Student: How can an antibody grip a largely helical surface where charged side chains, mostly acidic, favor water and nonpolar ones are scattered between them? That is the problem posed by the protein with UniProt accession B9LUV3.

The target sequence: MVSLGLVVARFNDSVTEPMAEAAREAATDRDAVIVDEVSVPGAYDSPLAADRLARRDDVDAVAVVGAIVTGDTDHDHVIASATADKLTQVSLDRDTPVTFGVSGPGMSGAEARERIDKGADAAEAAIDLADELD

The starting antibody Fv: VH: QVQLVQSGAEVKKPGASVKVSCKGSGYTFTKYWMHWVRQAPGQRLEWIGEIYPGDSNTYYNQKFKGRVTLTVDISASTAYMELSSLRSEDTAVYYCARGYSTSKTGSYMDVWGQGTLVTVSS VL: DVVMTQSPLSLPVTPGEPASISCRSSQSLLWSSGKTYLSWYLQKPGQSPQLLIYGISNTFSGVPDRFSGSGSGTDFTLKISRVEAEDVGVYYCMQSTHYPYTFGQGTKVEIK

The predicted pose of the binder on its target:
């Protein structure tokens, strides 16, 4: 049974809260347990929370859920790239899978719901990596 | 009991604006989308847009872009729809509706307000 | 915009008999994720719309089991296995796969 840490960014919670719910459902469906959940203001704040969770002996993997606000700005790409880079570093430093479910802007009802599914994908990937790398 | 209670009927002249209120009760106002839908006499339902009170994220039907503004007052658990530059064809009953959405079933409107008749006449 | 077309537009029924309403979309409602978002509403005379079916085939809480939904792609159906007098009103399908969300024209069900 995989024990997960979950980090949820609050910024744009119309997206991130449903993503977190999808992540929790995915963990339950895989017989994994979320042992702790940390809420942070935005995706850029997630590496510290992920590091704290990944240090715990009772955490096998960490899933991070966040949304990047709007479109096609250089600022949004910088935030996403910097966050992903630091989360990868946490994963390597702690020898612990850390996955990042991030959504871009939705332009249709189905695209908005696809962004929600990325929360489930992050949890499933974390579980898969924990199982594969034992 | 979940309820949506709307403001009363309005009569407006062409070119004016109208602001319809929708007060939610019996649920956590900030955790559900609020939709706005209208129905002109004898016509089909027409989706205007949606707002998420928790973060004010909004999507509009492009048909109304530039004329409609959706807002919320979280402390009053109240959503507002303002429609400007009114025309006679804007005469309709305007509904607010609470949205429920999942990735499996999509978005749907499970609780509706009683409707607000807006009449635009010269 | 996705155009939703209902058939028939008027449906006189005899109580106790089945009824069937068709809803067709101008483009597929099947999203790349494999999911389709269609719901059905009833507007009884003088009332606000009320939800009947969501996600094609899920019956909303409190809706009698004589109502059922089915379909895929562009073709969807609402069935009433045995129409009752309180079922009169206008039935609307709505798609929420694509913005803007769009409704069908409505099907008026009335007792003949």
């Amino acid at each position: 049974m995989v024990s997960l840490g979950l980090v949820v960014a609050r910024f744009n919670d119309s997206v991130t809260e449903p993503m977190a719910e999808a992540a929790r459902e995915a963990a339950t469906d895989r017989d994994a347990v979320i042992v702790d959940e940390v809420s942070v203001p935005g995706a850029y704040d997630s590496p510290l929370a992920a590091d704290r969770l990944a240090r715990r002996d009772d955490v096998d993997a960490v899933a991070v859920v966040g949304a990047i606000v709007t479109g096609d700005t250089d600022h949004d790409h910088v935030i996403a790239s910097a966050t992903a880079d630091k989360l990868t570093q946490v994963s390597l430093d702690r020898d612990t899978p850390v996955t990042f479910g991030v959504s871009g802007p939705g332009m249709s009802g189905a695209e908005a719901r696809e962004r929600i599914d990325k929360g489930a994908d992050a949890a499933e990937a974390a579980i898969d990596l924990a199982d594969e790398l034992d | 009991q979940v309820q949506l209670v709307q403001s009363g009927a309005e009569v407006k002249k062409p070119g004016a604006s109208v602001k319809v209120s929708c007060k939610g009760s019996g649920y956590t106002f900030t955790k559900y989308w609020m939709h706005w839908v209208r129905q002109a006499p004898g016509q089909r339902l027409e989706w205007i847009g949606e707002i998420y009170p928790g973060d004010s994220n909004t999507y509009y039907n492009q048909k109304f872009k530039g004329r409609v503004t959706l807002t919320v007052d979280i402390s009053a658990s109240t959503a507002y729809m303002e429609l400007s530059s009114l025309r006679s064809e804007d005469t309709a009953v305007y509904y607010c509706a609470r949205g429920y959405s999942t990735s499996k079933t999509g978005s749907y409107m499970d609780v509706w307000g009683q409707g607000t008749l807006v009449t635009v006449s010269s | 915009d996705v155009v939703m077309t209902q058939s028939p537009l008027s449906l006189p029924v005899t109580p106790g008999e089945p009824a069937s309403i068709s809803c067709r979309s101008s483009q597929s409602l099947l999203w790349s994720s494999g999911k389709t978002y269609l719901s059905w509403y009833l507007q009884k005379p003088g009332q606000s719309p009320q939800l009947l079916i969501y996600g094609i085939s899920n019956t909303f809480s409190g809706v009698p089991d004589r109502f059922s939904g089915s379909g895929s792609g562009t073709d969807f159906t609402l069935k009433i296995s045995r129409v009752e007098a309180e079922d009169v009103g206008v039935y609307y399908c709505m798609q929420s796969t694509h913005y803007p969300y769009t409704f069908g024209q409505g099907t008026k069900v009335e007792i003949k």

Tutor: All structures and effects here are computed predictions, judged at the interface rather than measured. HC and LC mark antibody heavy- and light-chain residues, numbered sequentially along each chain; unmarked residues are the target's.

Student: The start has no reliable pose to show contacts. Would swapping HC serine 101 to tryptophan and HC serine 103 to tyrosine make it bind less well?

Tutor: No, it is predicted to bind far better, and this mutant becomes the working design. HC Trp101 rests against Pro18, Arg113 and Ile116. HC Tyr103 lies against Glu21, Ala22, Glu25 and Ile116, hydrogen-bonding to Asp117 and, through its backbone, Glu21. The rings probably bury surface that serines cannot, though their contributions are not separated.

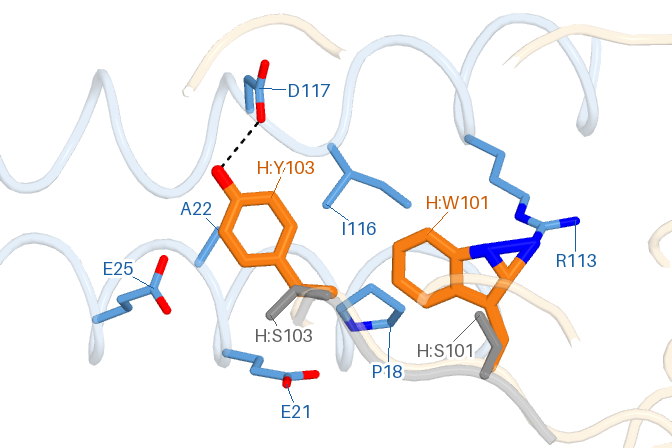
HC serine 101 to tryptophan and HC serine 103 to tyrosine near Pro18, Glu21 and Ile116, with old side chains gray (overlaid on the new pose), new ones orange and target residues blue. The close-ups each come from a single predicted structure, whose polar contacts are dashed; the description keeps to bonds found in a majority of the models.

Student: HC Lys31 salt-bridges Asp13, HC Trp101 contacts Pro18, Arg113 and Ile116, and HC Thr102 grazes Glu21. Is binding better or worse with HC lysine 31 to asparagine, HC tryptophan 101 to methionine and HC threonine 102 to arginine?

Tutor: Neither; predicted binding is about equal, so the working design stands. HC Met101 contacts Ala112 and Ile116, and HC Arg102 pairs with Glu21, perhaps offsetting the lost Asp13 bridge.

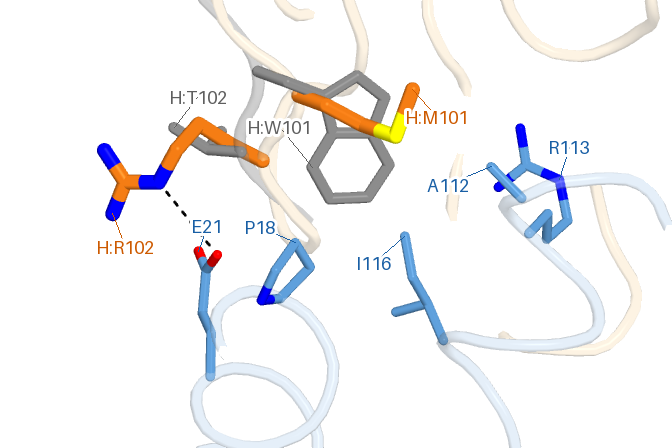
HC tryptophan 101 to methionine and HC threonine 102 to arginine, near Glu21, Ala112 and Ile116.

Student: LC Ser32 and LC Ser33 hydrogen-bond to Asp117, and LC Tyr99 to Arg113. Does the antibody attach better after LC serine 32 to arginine, LC serine 33 to asparagine and LC tyrosine 99 to glutamine?

Tutor: No, about as before in the prediction; none is kept. LC Arg32 salt-bridges Asp117, but LC Asn33 hardly reaches it, and LC Gln99 trades Arg113 for Gly109. Gains and losses may cancel.

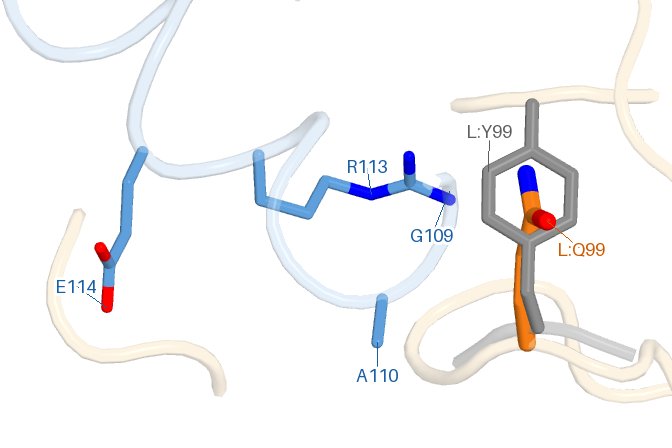
LC tyrosine 99 to glutamine, near Gly109 and Arg113.

Student: HC Tyr59 touches Ala110, and LC Ser33 bonds to Asp117. Is HC tyrosine 59 to tryptophan with LC serine 33 to arginine likely to strengthen binding?

Tutor: No, the pair is predicted to be neutral and is dropped. LC Arg33 bridges to Asp121 and Glu124, but HC Trp59 only brushes Ser14 and Gly109, and HC Tyr52 loses its Asp13 hydrogen bond, possibly an even trade.

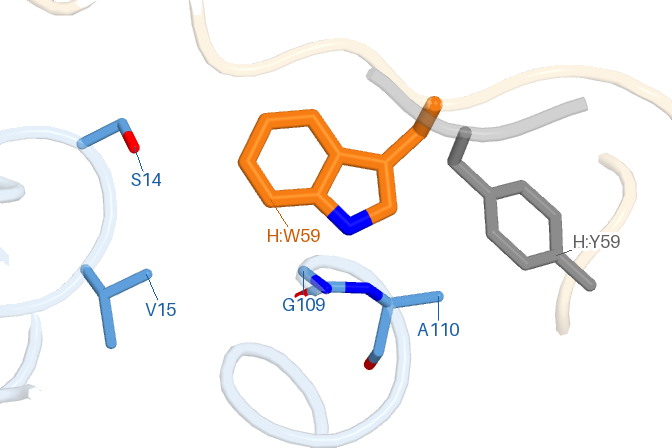
HC tyrosine 59 to tryptophan, near Ser14, Gly109 and Ala110.

Student: HC Thr102 grazes Glu21, HC Ser107 grazes Arg113, and LC Ser33 bonds to Asp117. Should HC threonine 102 to lysine, HC serine 107 to aspartate and LC serine 33 to arginine keep, gain or lose binding?

Tutor: A gain is predicted, and all enter the working design. HC Lys102 pairs with Glu21, LC Arg33 with Asp121 and Glu124, while HC Asp107 makes no lasting contact. Complementary charge plausibly helps, but no swap earns the credit alone.

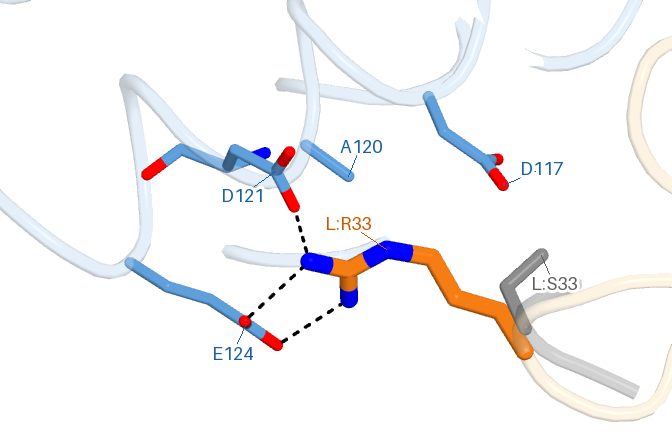
LC serine 33 to arginine, near Asp117, Asp121 and Glu124.

Student: HC Lys104 skims Glu21 and Glu25; LC Ser39 has no stable target partner. Would HC lysine 104 to arginine with LC serine 39 to asparagine bind less well?

Tutor: No, about as well in the model, and neither is kept. HC Arg104 salt-bridges Glu25 and Asp29, which may barely repay the cost of shedding water.

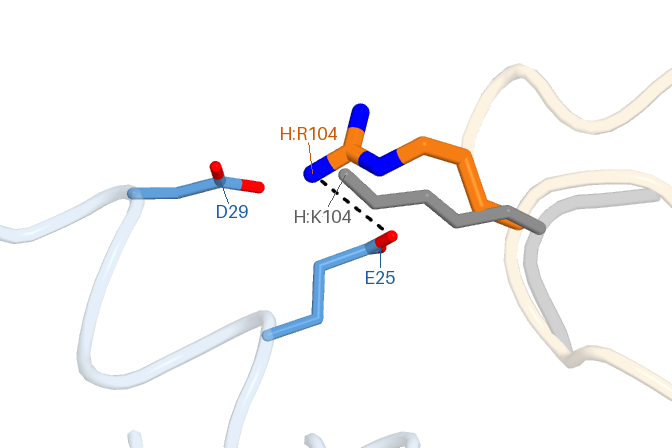
HC lysine 104 to arginine, near Glu25 and Asp29.

Student: LC Ser96 just reaches Arg113. Does LC serine 96 to histidine leave binding better or worse?

Tutor: Neither; computed binding looks about equal, so serine stays. The backbone of LC His96 hydrogen-bonds to Arg113 while LC Tyr101 loses its bond there, suggesting rearrangement without net benefit.

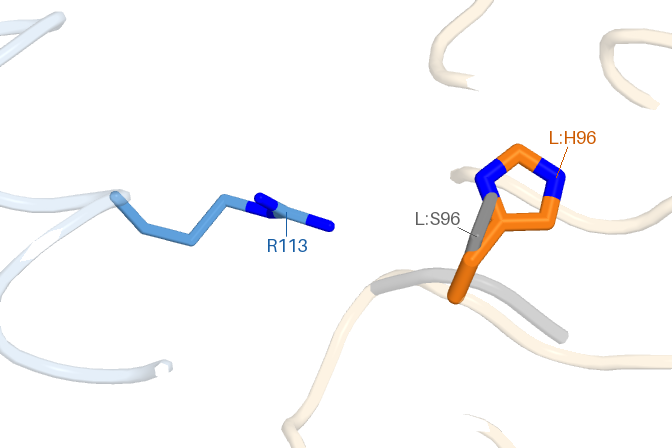
LC serine 96 to histidine, near Arg113.

Student: HC Tyr100 lacks a steady contact, HC Lys102 pairs with Glu21, and LC Ser32 bonds to Asp117. Is attachment better after HC tyrosine 100 to arginine, HC lysine 102 to threonine and LC serine 32 to histidine?

Tutor: No, it is modelled about as before; the working design stands. HC Arg100 finds no partner, the Glu21 bridge goes, and LC His32 merely leans on Asp117. A new bridge from HC Lys31 to Glu17 may compensate.

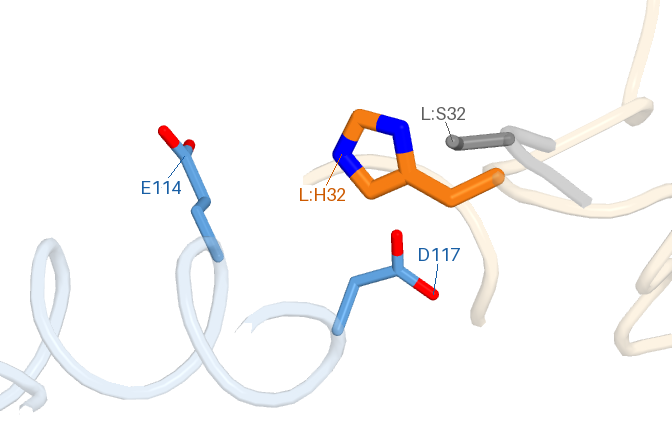
LC serine 32 to histidine, near Glu114 and Asp117.

Student: From those same starting contacts, are HC tyrosine 100 to arginine, HC lysine 102 to threonine and LC serine 32 to asparagine likely to strengthen binding?

Tutor: No, the prediction is neutral, and they are set aside. LC Asn32 preserves the Asp117 hydrogen bond. The Glu21 bridge again disappears without evident cost, so it seems dispensable.

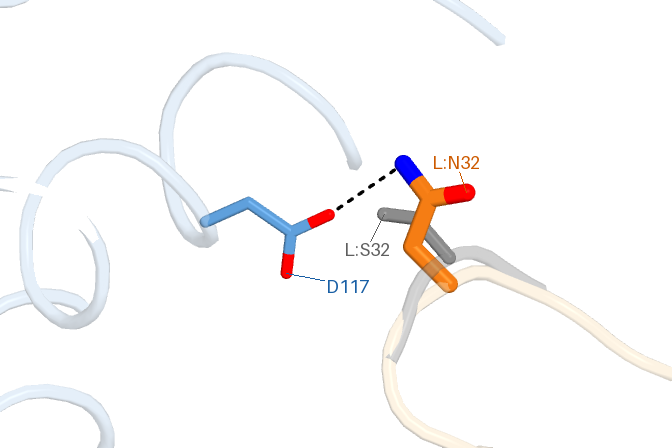
LC serine 32 to asparagine, near Asp117.

Student: HC Lys102 still pairs with Glu21, LC Ser39 is unengaged, and LC Ser96 grazes Arg113. Should HC lysine 102 to threonine, LC serine 39 to asparagine and LC serine 96 to histidine keep, gain or lose binding?

Tutor: A slight gain is expected, and this becomes the working design. The LC His96 backbone bonds to Arg113, and LC Trp31 to Asp117; HC Thr102 skims Glu21, and LC Asn39 stays unengaged. Each swap also appears in a neutral mutant, and the contacts don't explain the gain.

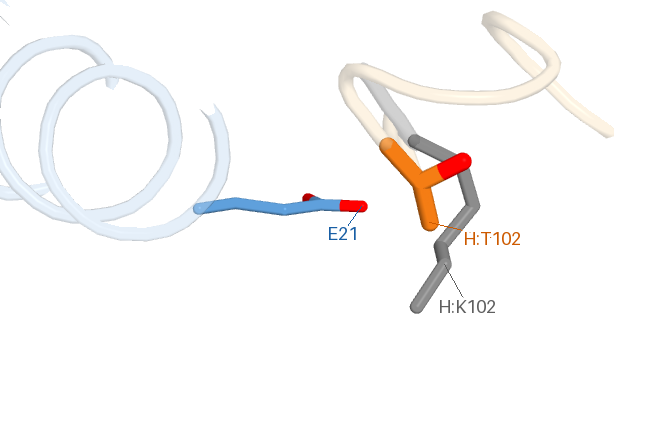
HC lysine 102 to threonine, near Glu21.

Student: HC Asp55 touches Asn12 and hydrogen-bonds to Ser14 and the backbone of Asp13 and Ser14, though close to Asp13's like charge. Would the HC aspartate 55 to proline mutant bind less well?

Tutor: Yes, less well by prediction, so aspartate stays. HC Pro55 only brushes Asn12 and Thr70. Its side chain cannot hydrogen-bond, and that loss probably outweighs any relief from repulsion.

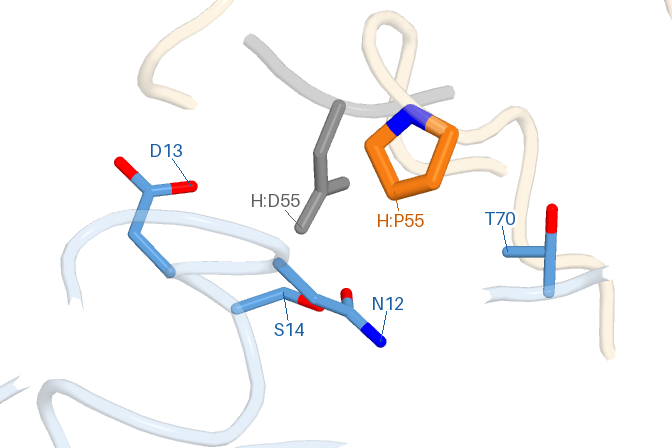
HC aspartate 55 to proline, near Asn12, Asp13 and Ser14.

Student: HC Tyr100 has no regular partner, and HC Lys104 skims Glu21 and Glu25. Do HC tyrosine 100 to lysine and HC lysine 104 to arginine leave binding better or worse?

Tutor: Neither; modelled binding is about equal, and both are dropped. HC Lys100 remains unengaged, while HC Arg104 pairs with Glu25, apparently again for little return.

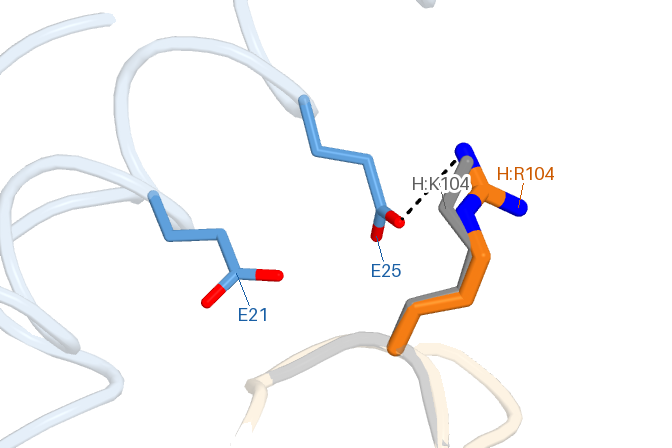
HC lysine 104 to arginine, near Glu21 and Glu25.

Student: HC Lys31 salt-bridges Asp13. Does the antibody attach better after HC lysine 31 to histidine?

Tutor: No, predicted attachment is about as before; lysine stays. HC His31 and HC Tyr52 both let go of Asp13, while the LC Thr97 backbone bonds to Arg113. The bridge seems inessential.

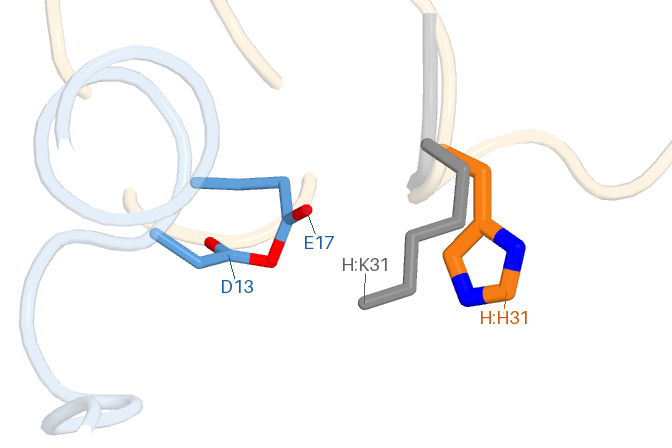
HC lysine 31 to histidine, near Asp13 and Glu17.

Student: HC Tyr100 is unengaged, HC Lys104 skims Glu21 and Glu25, and LC His96 bonds to Arg113. Are HC tyrosine 100 to lysine, HC lysine 104 to arginine and LC histidine 96 to tyrosine likely to strengthen binding?

Tutor: No, they are predicted to weaken it and are not kept. LC Tyr96 retains the backbone bond and HC Arg104 pairs with Glu25, but HC Tyr52 leaves Asp13 and HC Tyr103 loses its packing against Glu21. The HC swaps alone are neutral, implicating LC Tyr96 in this combination; its bulk may shift neighboring loops.

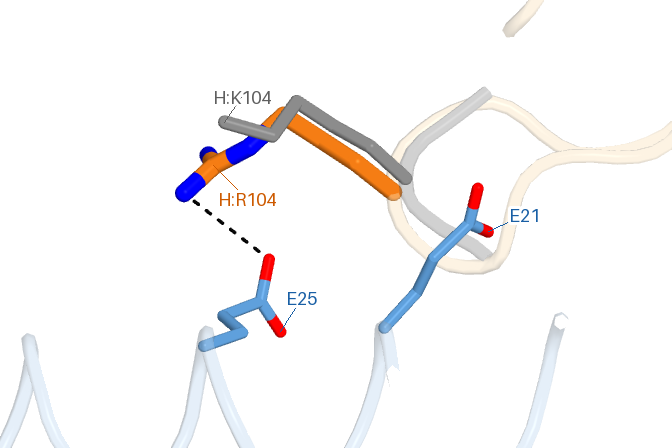
HC lysine 104 to arginine in this mutant, near Glu21 and Glu25.

Student: Which design comes out best overall?

Tutor: The one carrying HC Trp101, HC Tyr103, HC Asp107, LC Arg33, LC Asn39 and LC His96. It has a confidently modelled interface and is predicted to bind far better than the start.

Its sequence: VH: QVQLVQSGAEVKKPGASVKVSCKGSGYTFTKYWMHWVRQAPGQRLEWIGEIYPGDSNTYYNQKFKGRVTLTVDISASTAYMELSSLRSEDTAVYYCARGYWTYKTGDYMDVWGQGTLVTVSS VL: DVVMTQSPLSLPVTPGEPASISCRSSQSLLWSRGKTYLNWYLQKPGQSPQLLIYGISNTFSGVPDRFSGSGSGTDFTLKISRVEAEDVGVYYCMQHTHYPYTFGQGTKVEIK

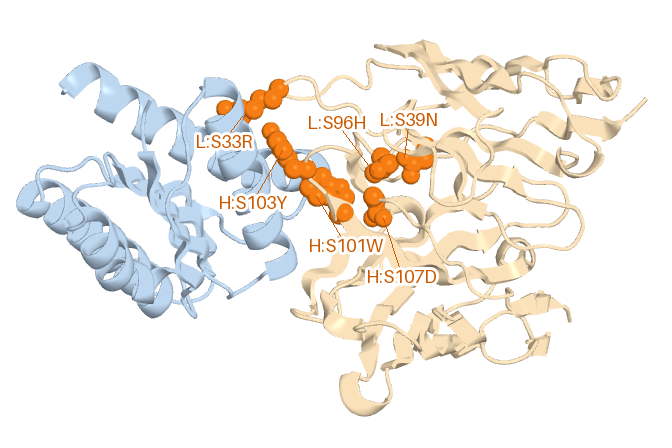
The final complex, with target pale blue, antibody pale orange and side chains that differ from the start as orange spheres.

Student: What does this target want from a binder?

Tutor: The predictions favor aromatic rings at HC 101 and HC 103 over Pro18, Ala22 and Ile116, although methionine at HC 101 is tolerated in one combination. They favor a hydrogen-bond acceptor, aspartate, at HC 55 beside Asp13 and Ser14. In the preferred design, LC Trp31 and LC Tyr99 rest against Arg113, polar LC Ser32 meets Asp117, and positive LC Arg33 pairs with Asp117, Asp121 and Glu124.

Extra salt bridges from HC 102 or HC 104 show no clear predicted benefit. The predictions argue against proline at HC 55 and, at least alongside the HC 100 and HC 104 swaps, tyrosine at LC 96.